Substitutions in a minibinder against a DinB family protein

The target is a bacterial DinB family protein, possibly a single domain of it. Its site combines helices rich in tyrosine and histidine with neighbouring loops, offering aromatic surfaces alongside polar and charged groups.

Target sequence: MGIITRPEPGEYSQYYHGYIQSVEGEDIFSVLRQQPSELKELLKGLSEKQCETGYAPGKWSIKELLCHIIDSERVFAYRALRFARKDRTALPGFEQDDYVKFSGANGRSIASLISEFEFLRLSNIELFSSFNNITIHLTGEANHNEISIRALVWIIAGHAAHHMRILKEKYI

Starting binder, 70 residues: DEEAERKLNEIFSKYGVTPEQAAKIKKAFKEMSKELGISVSTDEDLLKHLQSLTPAQREQMFKELLNYFQ

Predicted structure:
Amino acid sequence: MGIITRPEPGEYSQYYHGYIQSVEGEDIFSVLRQQPSELKELLKGLSEKQCETGYAPGKWSIKELLCHIIDSERVFAYRALRFARKDRTALPGFEQDDYVKFSGANGRSIASLISEFEFLRLSNIELFSSFNNITIHLTGEANHNEISIRALVWIIAGHAAHHMRILKEKYI
Amino acid sequence: DEEAERKLNEIFSKYGVTPEQAAKIKKAFKEMSKELGISVSTDEDLLKHLQSLTPAQREQMFKELLNYFQ
């Protein structure tokens, strides 16, 4: 069984510390596997229209927030893939506001967004499960910061958890 | 807002961060935050980040941010 232990603070920019710290427990695969069901439960019973507006002016709609979660996971998993292949190319950052702006999120169904998240997460769980104890400690440069593969995996979980808390506290 | 800026300046002063360095730190934090942050303001979000860190982690974060554009 592949185990991806919690990264040490020196393995990532302190900017990500809050995301990583917020992940409860030490079994990251259990967290990753449970989050799609947790998200579906949070969204249960909401109409499409409810998911197309934010909780306040200037705030993302629920659909836009879901696209942000999905896009961010794709980017961070792509970084993990490249570093796992010992690709030393420095990788750029991305503009979350532009990604959301051009996502077309509000024109998509909630079911389609949930399905994309589920398939993306299952695909990434397979990738991360392939990482051995040497691979998880490999590092690379992304968005001007050195970061380990295991830190990328824990940020994926922590970032999704962060936004699910926002959904629960602000939108629902 | 004014409250977040005042609290940030207190933290910056405590760590010997000059006004010139503080401006660089805020600019770097804004750029870094474009990926994953939901922001109301750079000052408010930076303050929240710093308040969640230990003193040693704050010192490290300032070093990271001062070197961000290098």

All structures and binding changes here come from computer prediction, and none is measured. Each step alters the parent sequence, meaning the best design so far, and is compared with it. Substitutions are always in the binder.

Step 1. Does combining Phe29 to His, Glu35 to Ala, Leu36 to Tyr and Glu64 to Val favour binding or disfavour it?

Prediction: It strongly disfavours it, and no reliable complex emerges. In the parent, Phe29 and Leu36 lie against target aromatic rings, Glu35 forms a salt bridge with target Arg79, and Glu64 hydrogen-bonds to target Ser13. Alanine and valine cannot supply those polar interactions, but no substitution can be blamed individually.

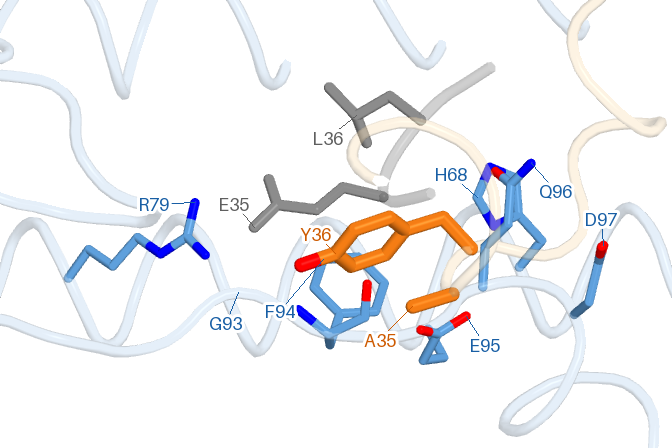
Leu36 to Tyr and Glu35 to Ala are laid onto the parent's pose, with old side chains gray, new ones orange and target residues, including Arg79 and Phe94, blue. Here and below, any dashes link polar atoms that lie close in one sampled model; some don't hold up in repeat predictions, and the text doesn't count them.

Step 2. Is binding lost with Leu36 to His, Gly37 to Tyr, Gln57 to Ser and Met61 to Gln?

Prediction: Yes, binding declines sharply, leaving the binder's placement uncertain. Leu36, at the end of helix 2, normally nestles among target Tyr16, Tyr19, Phe76 and His159. A more polar residue there, a bulky neighbour at 37, or disturbed helix 4 contacts with target Gln14 and His17 could each contribute.

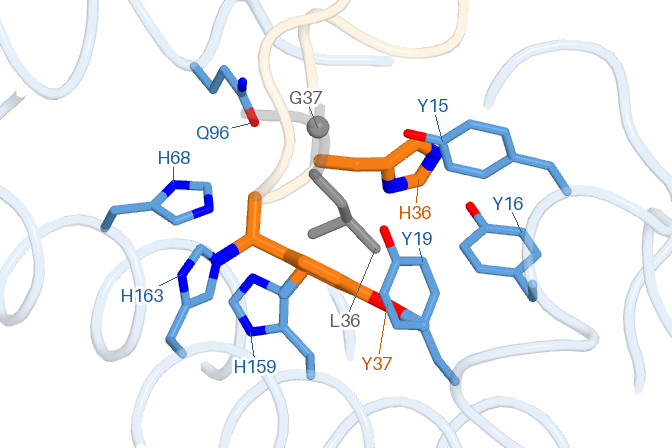
Leu36 to His and Gly37 to Tyr appear with target Tyr15, Tyr16, Tyr19 and His159.

Step 3. Do Phe29 to Leu, Ser33 to Asn, Gln57 to Asn and Tyr68 to Gln bring about stronger binding than that of the parent sequence?

Prediction: No, binding weakens greatly. The original Phe29 and Ser33 rest on target Tyr15, while Gln57 and Tyr68 hydrogen-bond to target His17 and Asn143 respectively. Without a dependable structure for the variant, it is unclear which disturbance matters.

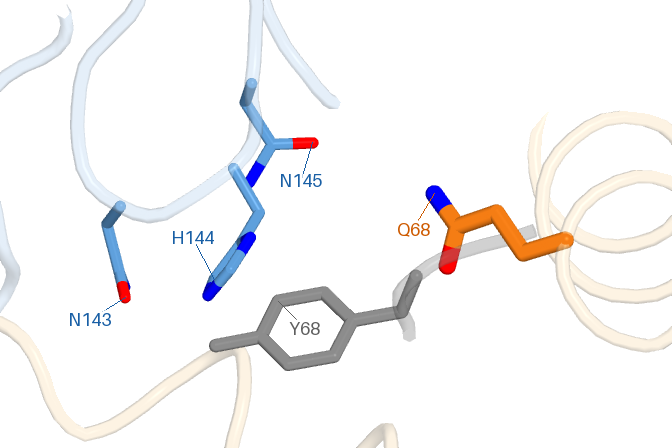
Tyr68 to Gln is overlaid on the parent's pose beside target Asn143, His144 and Asn145.

Step 4. Does Ile38 to Glu favour binding or disfavour it?

Prediction: It strongly favours it, and this variant becomes the parent sequence. In the loop after helix 2, isoleucine's packing against target Trp60 and His163 gives way to a hydrogen bond from glutamate to target His162. A carboxylate may suit this histidine-rich patch better than a hydrocarbon does. Elsewhere, binder Gln57 gains a hydrogen bond to target Gln14, and binder His49 loses one to the target's Tyr15 backbone.

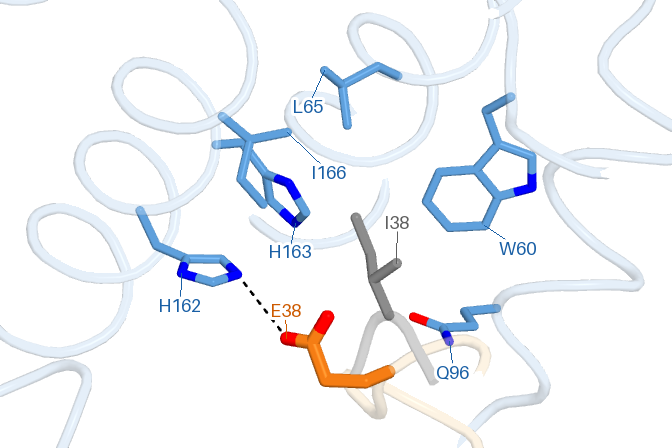
Ile38 to Glu appears with target Trp60, His162 and His163.

Step 5. Is binding lost with Phe29 to Tyr, Glu35 to Asp, Leu36 to Trp and Ser39 to Asn?

Prediction: Yes, binding falls steeply, with no trustworthy bound arrangement. Aspartate may be too short to keep Glu35's link to target Arg79, and tryptophan may crowd Leu36's aromatic pocket. The substitutions at Phe29, on target Tyr15, and Ser39, which only grazes target Lys59, cannot be judged separately.

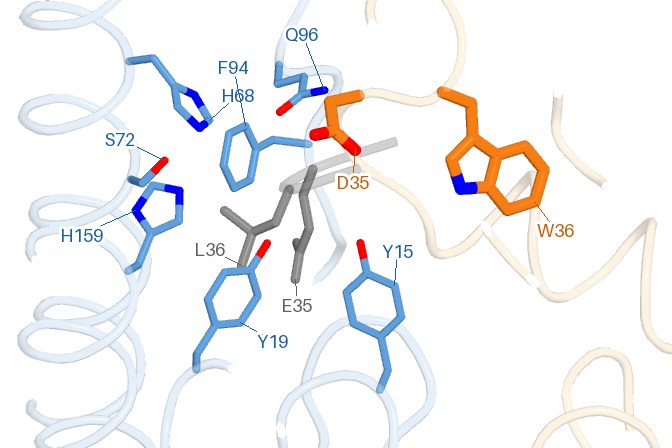
Glu35 to Asp and Leu36 to Trp are overlaid on the parent's pose near target Tyr19, Phe94 and His159.

Step 6. Do Met32 to Lys, Lys34 to His, Glu35 to Asp and Leu36 to Tyr give stronger binding than the parent's?

Prediction: No, binding is much weaker, and the complex is poorly defined. In the parent, Met32 leans on target Tyr15, while Lys34 and Glu35 form salt bridges with target Glu95 and Arg79. Changing charge, reach and bulk together probably spoils the fit of this end of helix 2.

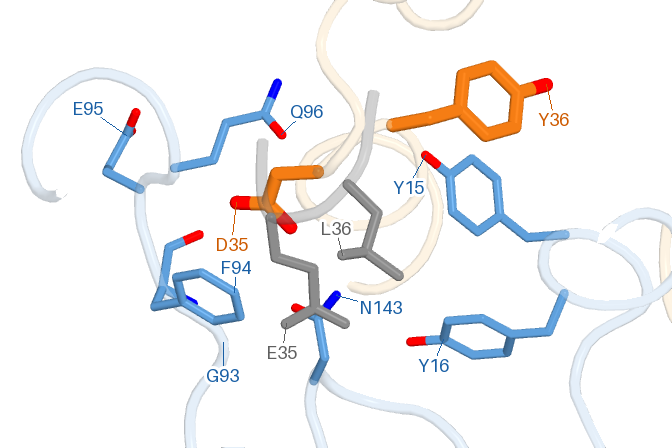
Glu35 to Asp and Leu36 to Tyr are overlaid on the parent's pose near target Tyr16, Phe94 and Asn143.

Step 7. Does combining Phe29 to Ile, Ser33 to Asp, Leu36 to Met and Met61 to Ser favour binding or disfavour it?

Prediction: It favours it, and all four join Glu38 in the parent sequence. Asp33 hydrogen-bonds to target Tyr15, where serine simply rested. Met36 keeps leucine's aromatic partners and adds target Tyr15, perhaps through its flexibility, while its backbone hydrogen bonding moves from target Tyr19 to His68, His159 and His163. Ile29 only brushes target Tyr15, and Ser61 leaves that ring but stays against target Gln14. This step alone cannot apportion the credit.

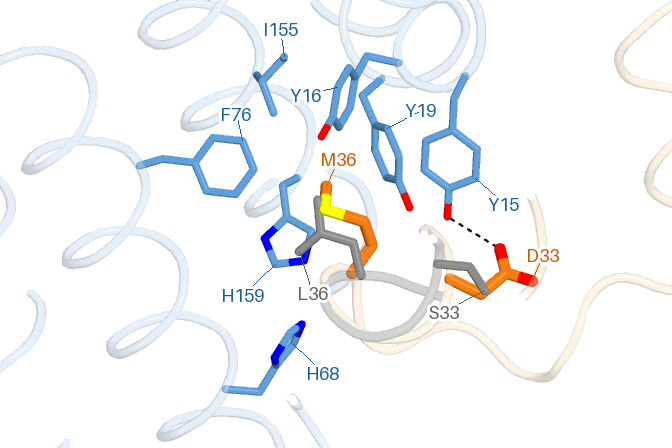
Leu36 to Met and Ser33 to Asp appear with target Tyr15, Tyr16, Tyr19, Phe76 and His159.

Step 8. Is binding lost with Glu64 to Gln?

Prediction: Yes, binding declines. On helix 4, Glu64 hydrogen-bonds to target Ser13 and the Gln14 backbone. Glutamine keeps the latter bond and reaches the target's Tyr12 backbone, but loses the bond to Ser13. The two side chains are similar in size, so a charged acceptor seems the better partner for that serine.

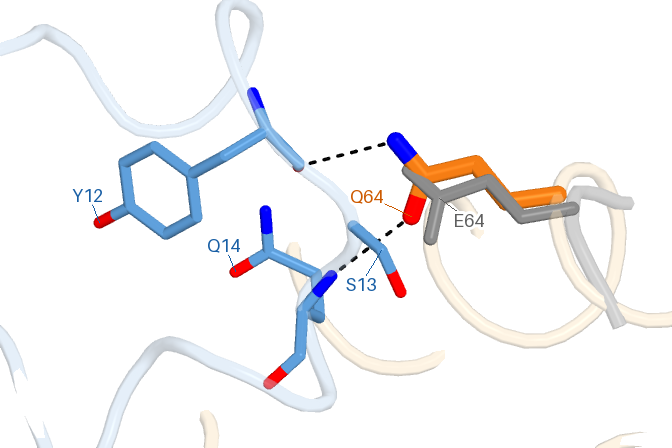
Glu64 to Gln appears with target Tyr12, Ser13 and Gln14.

Step 9. Does Lys34 to Gln bring about stronger binding than that of the parent sequence?

Prediction: No, binding weakens greatly, and the binder cannot be placed reliably. Lys34 lies against target Glu95 and bonds backbone to backbone with target Gln96. Its positive charge probably helps beside the acidic residue, although the salt bridge seen in earlier designs is absent from this parent.

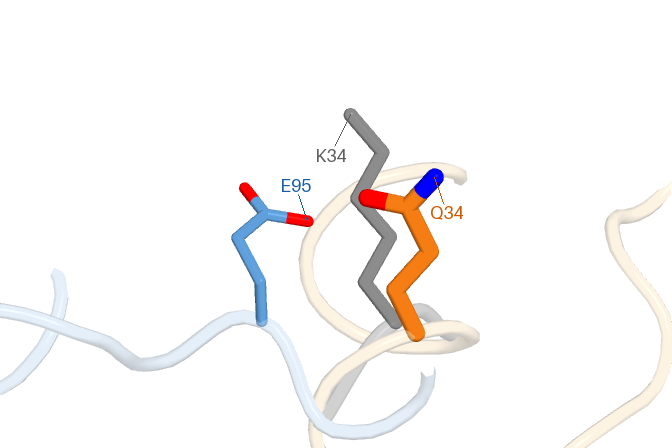
Lys34 to Gln appears with target Glu95.

Step 10. Does combining Lys34 to Asp, Glu35 to Met, Leu53 to Asn and Gln57 to Asn favour binding or disfavour it?

Prediction: It heavily disfavours it, yielding no convincing complex. Asp34 would put a negative charge beside target Glu95, and Met35 cannot form a salt bridge with target Arg79. Leu53 and Gln57 both touch target His17 in the parent, so the loss may have several causes.

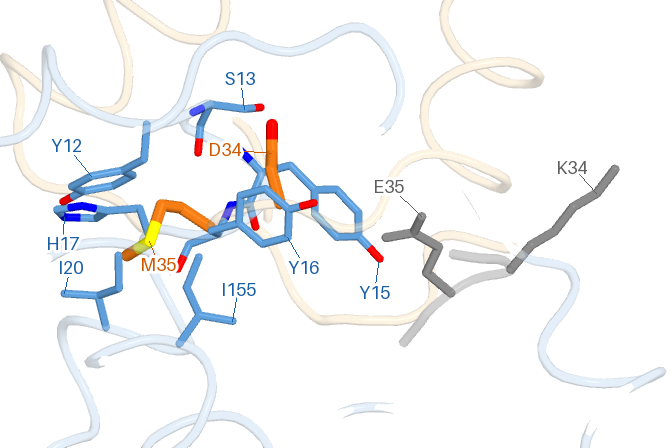
Glu35 to Met and Lys34 to Asp are overlaid on the parent's pose, with target Tyr15, Tyr16 and His17 drawn.

Step 11. Is binding lost with Gly37 to Ile?

Prediction: Yes, binding drops sharply, and the bound geometry becomes uncertain. Gly37 makes only glancing contact with target Trp60, His68, Gln96 and His163. A branched side chain may not fit there, or the loop may need backbone angles that glycine adopts most easily.

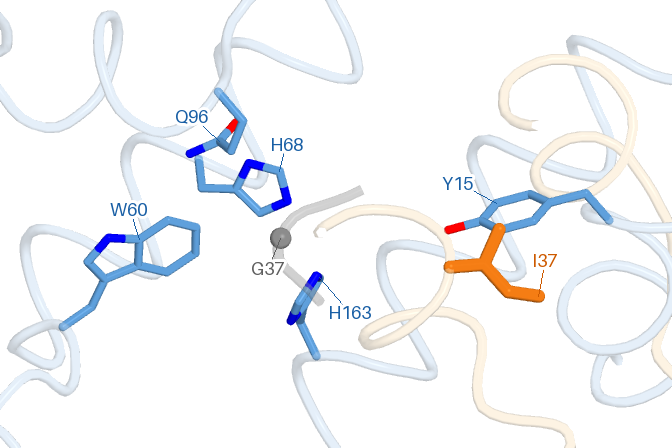
Gly37 to Ile is overlaid on the parent's pose among target Trp60, His68, Gln96 and His163.

Step 12. Does reverting Asp33 to Ser give stronger binding than the parent's?

Prediction: No, binding is much weaker. Serine still touches target Tyr15, but the hydrogen bonds to it disappear. Nearby contacts also shift, with binder Met32 leaving target Tyr16. This isolates aspartate's value in this parent, probably as a hydrogen-bond acceptor for the tyrosine.

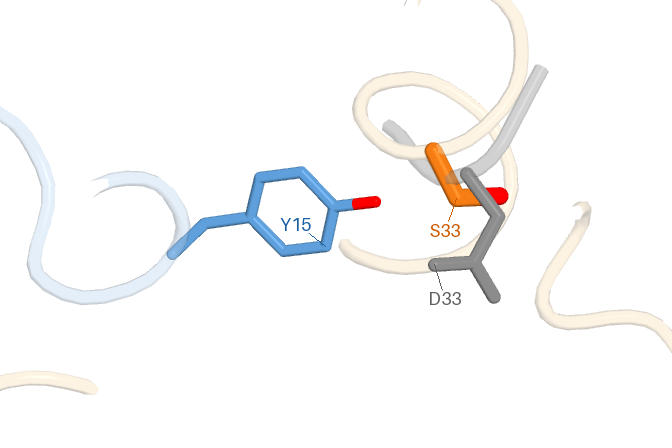
Asp33 to Ser appears with target Tyr15.

Step 13. Does reverting Ser61 to Met favour binding or disfavour it?

Prediction: It disfavours it. Methionine keeps the contact with target Gln14, and both it and binder Val40 gain contact with target Tyr15, while binder Gln57 leaves target Pro9. These contacts do not clearly explain the decline, but added packing is evidently no guarantee of improvement.

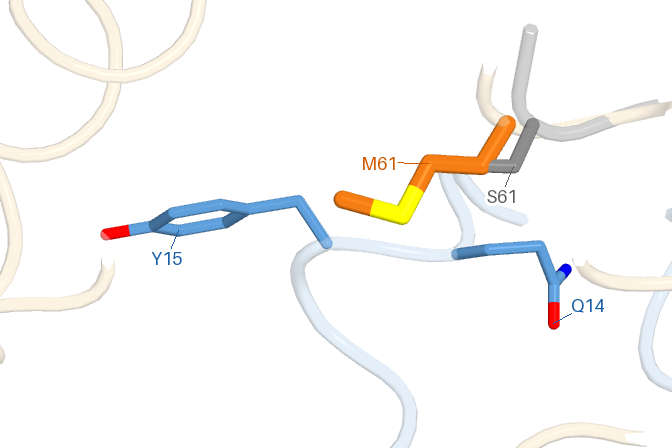
Ser61 to Met appears with target Gln14 and Tyr15.

Step 14. Is binding lost with Glu35 to Asp?

Prediction: Yes, binding falls steeply, and no dependable complex remains. Glu35 pairs with target Arg79 and hydrogen-bonds to target Asn143 and the Phe94 backbone. Aspartate has the same charge but is one carbon shorter, which suggests that these interactions depend on reach.

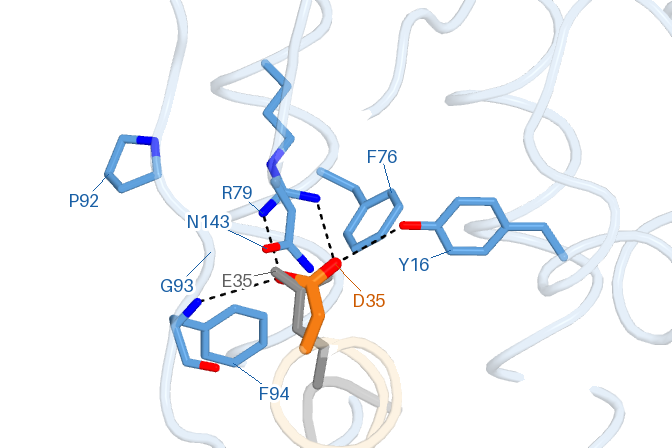
Glu35 to Asp appears with target Arg79, Phe94 and Asn143.

Step 15. Does Asp33 to Phe bring about stronger binding than that of the parent sequence?

Prediction: No, binding weakens greatly, leaving the binder's position in doubt. Phenylalanine's side chain cannot reproduce aspartate's hydrogen bond to target Tyr15 and may crowd it. Since little serine also fares poorly, bulk is unlikely to be the whole explanation.

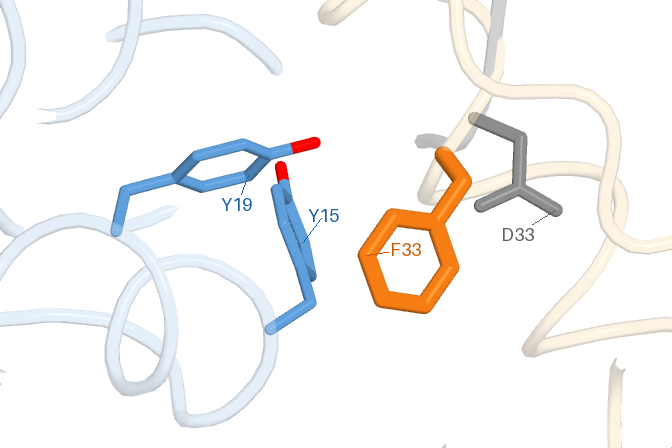
Asp33 to Phe appears with target Tyr15 and Tyr19.

The best design overall comes from step 7 and is predicted to bind far better than the start, with a confidently modelled interface. It carries Phe29 to Ile, Ser33 to Asp, Leu36 to Met, Ile38 to Glu and Met61 to Ser.

Final sequence: DEEAERKLNEIFSKYGVTPEQAAKIKKAIKEMDKEMGESVSTDEDLLKHLQSLTPAQREQSFKELLNYFQ

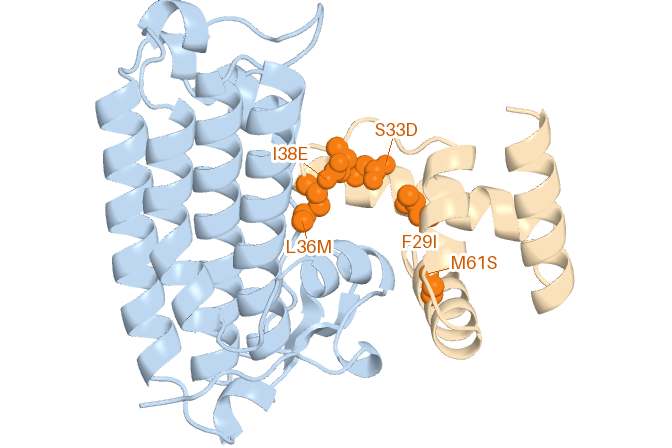
The whole final complex shows the target in pale blue and the binder in pale orange, with side chains that differ from the start as orange spheres.

The predictions favour an interface centred on the end of binder helix 2 and the following loop: aspartate at 33 for target Tyr15, lysine at 34 beside target Glu95, glutamate at 35 reaching target Arg79, glycine at 37, and glutamate at 38 for target His162. Methionine at 36 fits the target's aromatic pocket, though neither it nor Ile29 is tested alone. Along the target's Ser13 and Gln14, helix 4 does better with a small serine at 61 and a charged glutamate at 64.

They argue against shortening Glu35, removing the charge at 33, 34 or 64, and adding bulk at 37 or 61. Rings at 36 also deserve caution, although they appear only alongside other substitutions.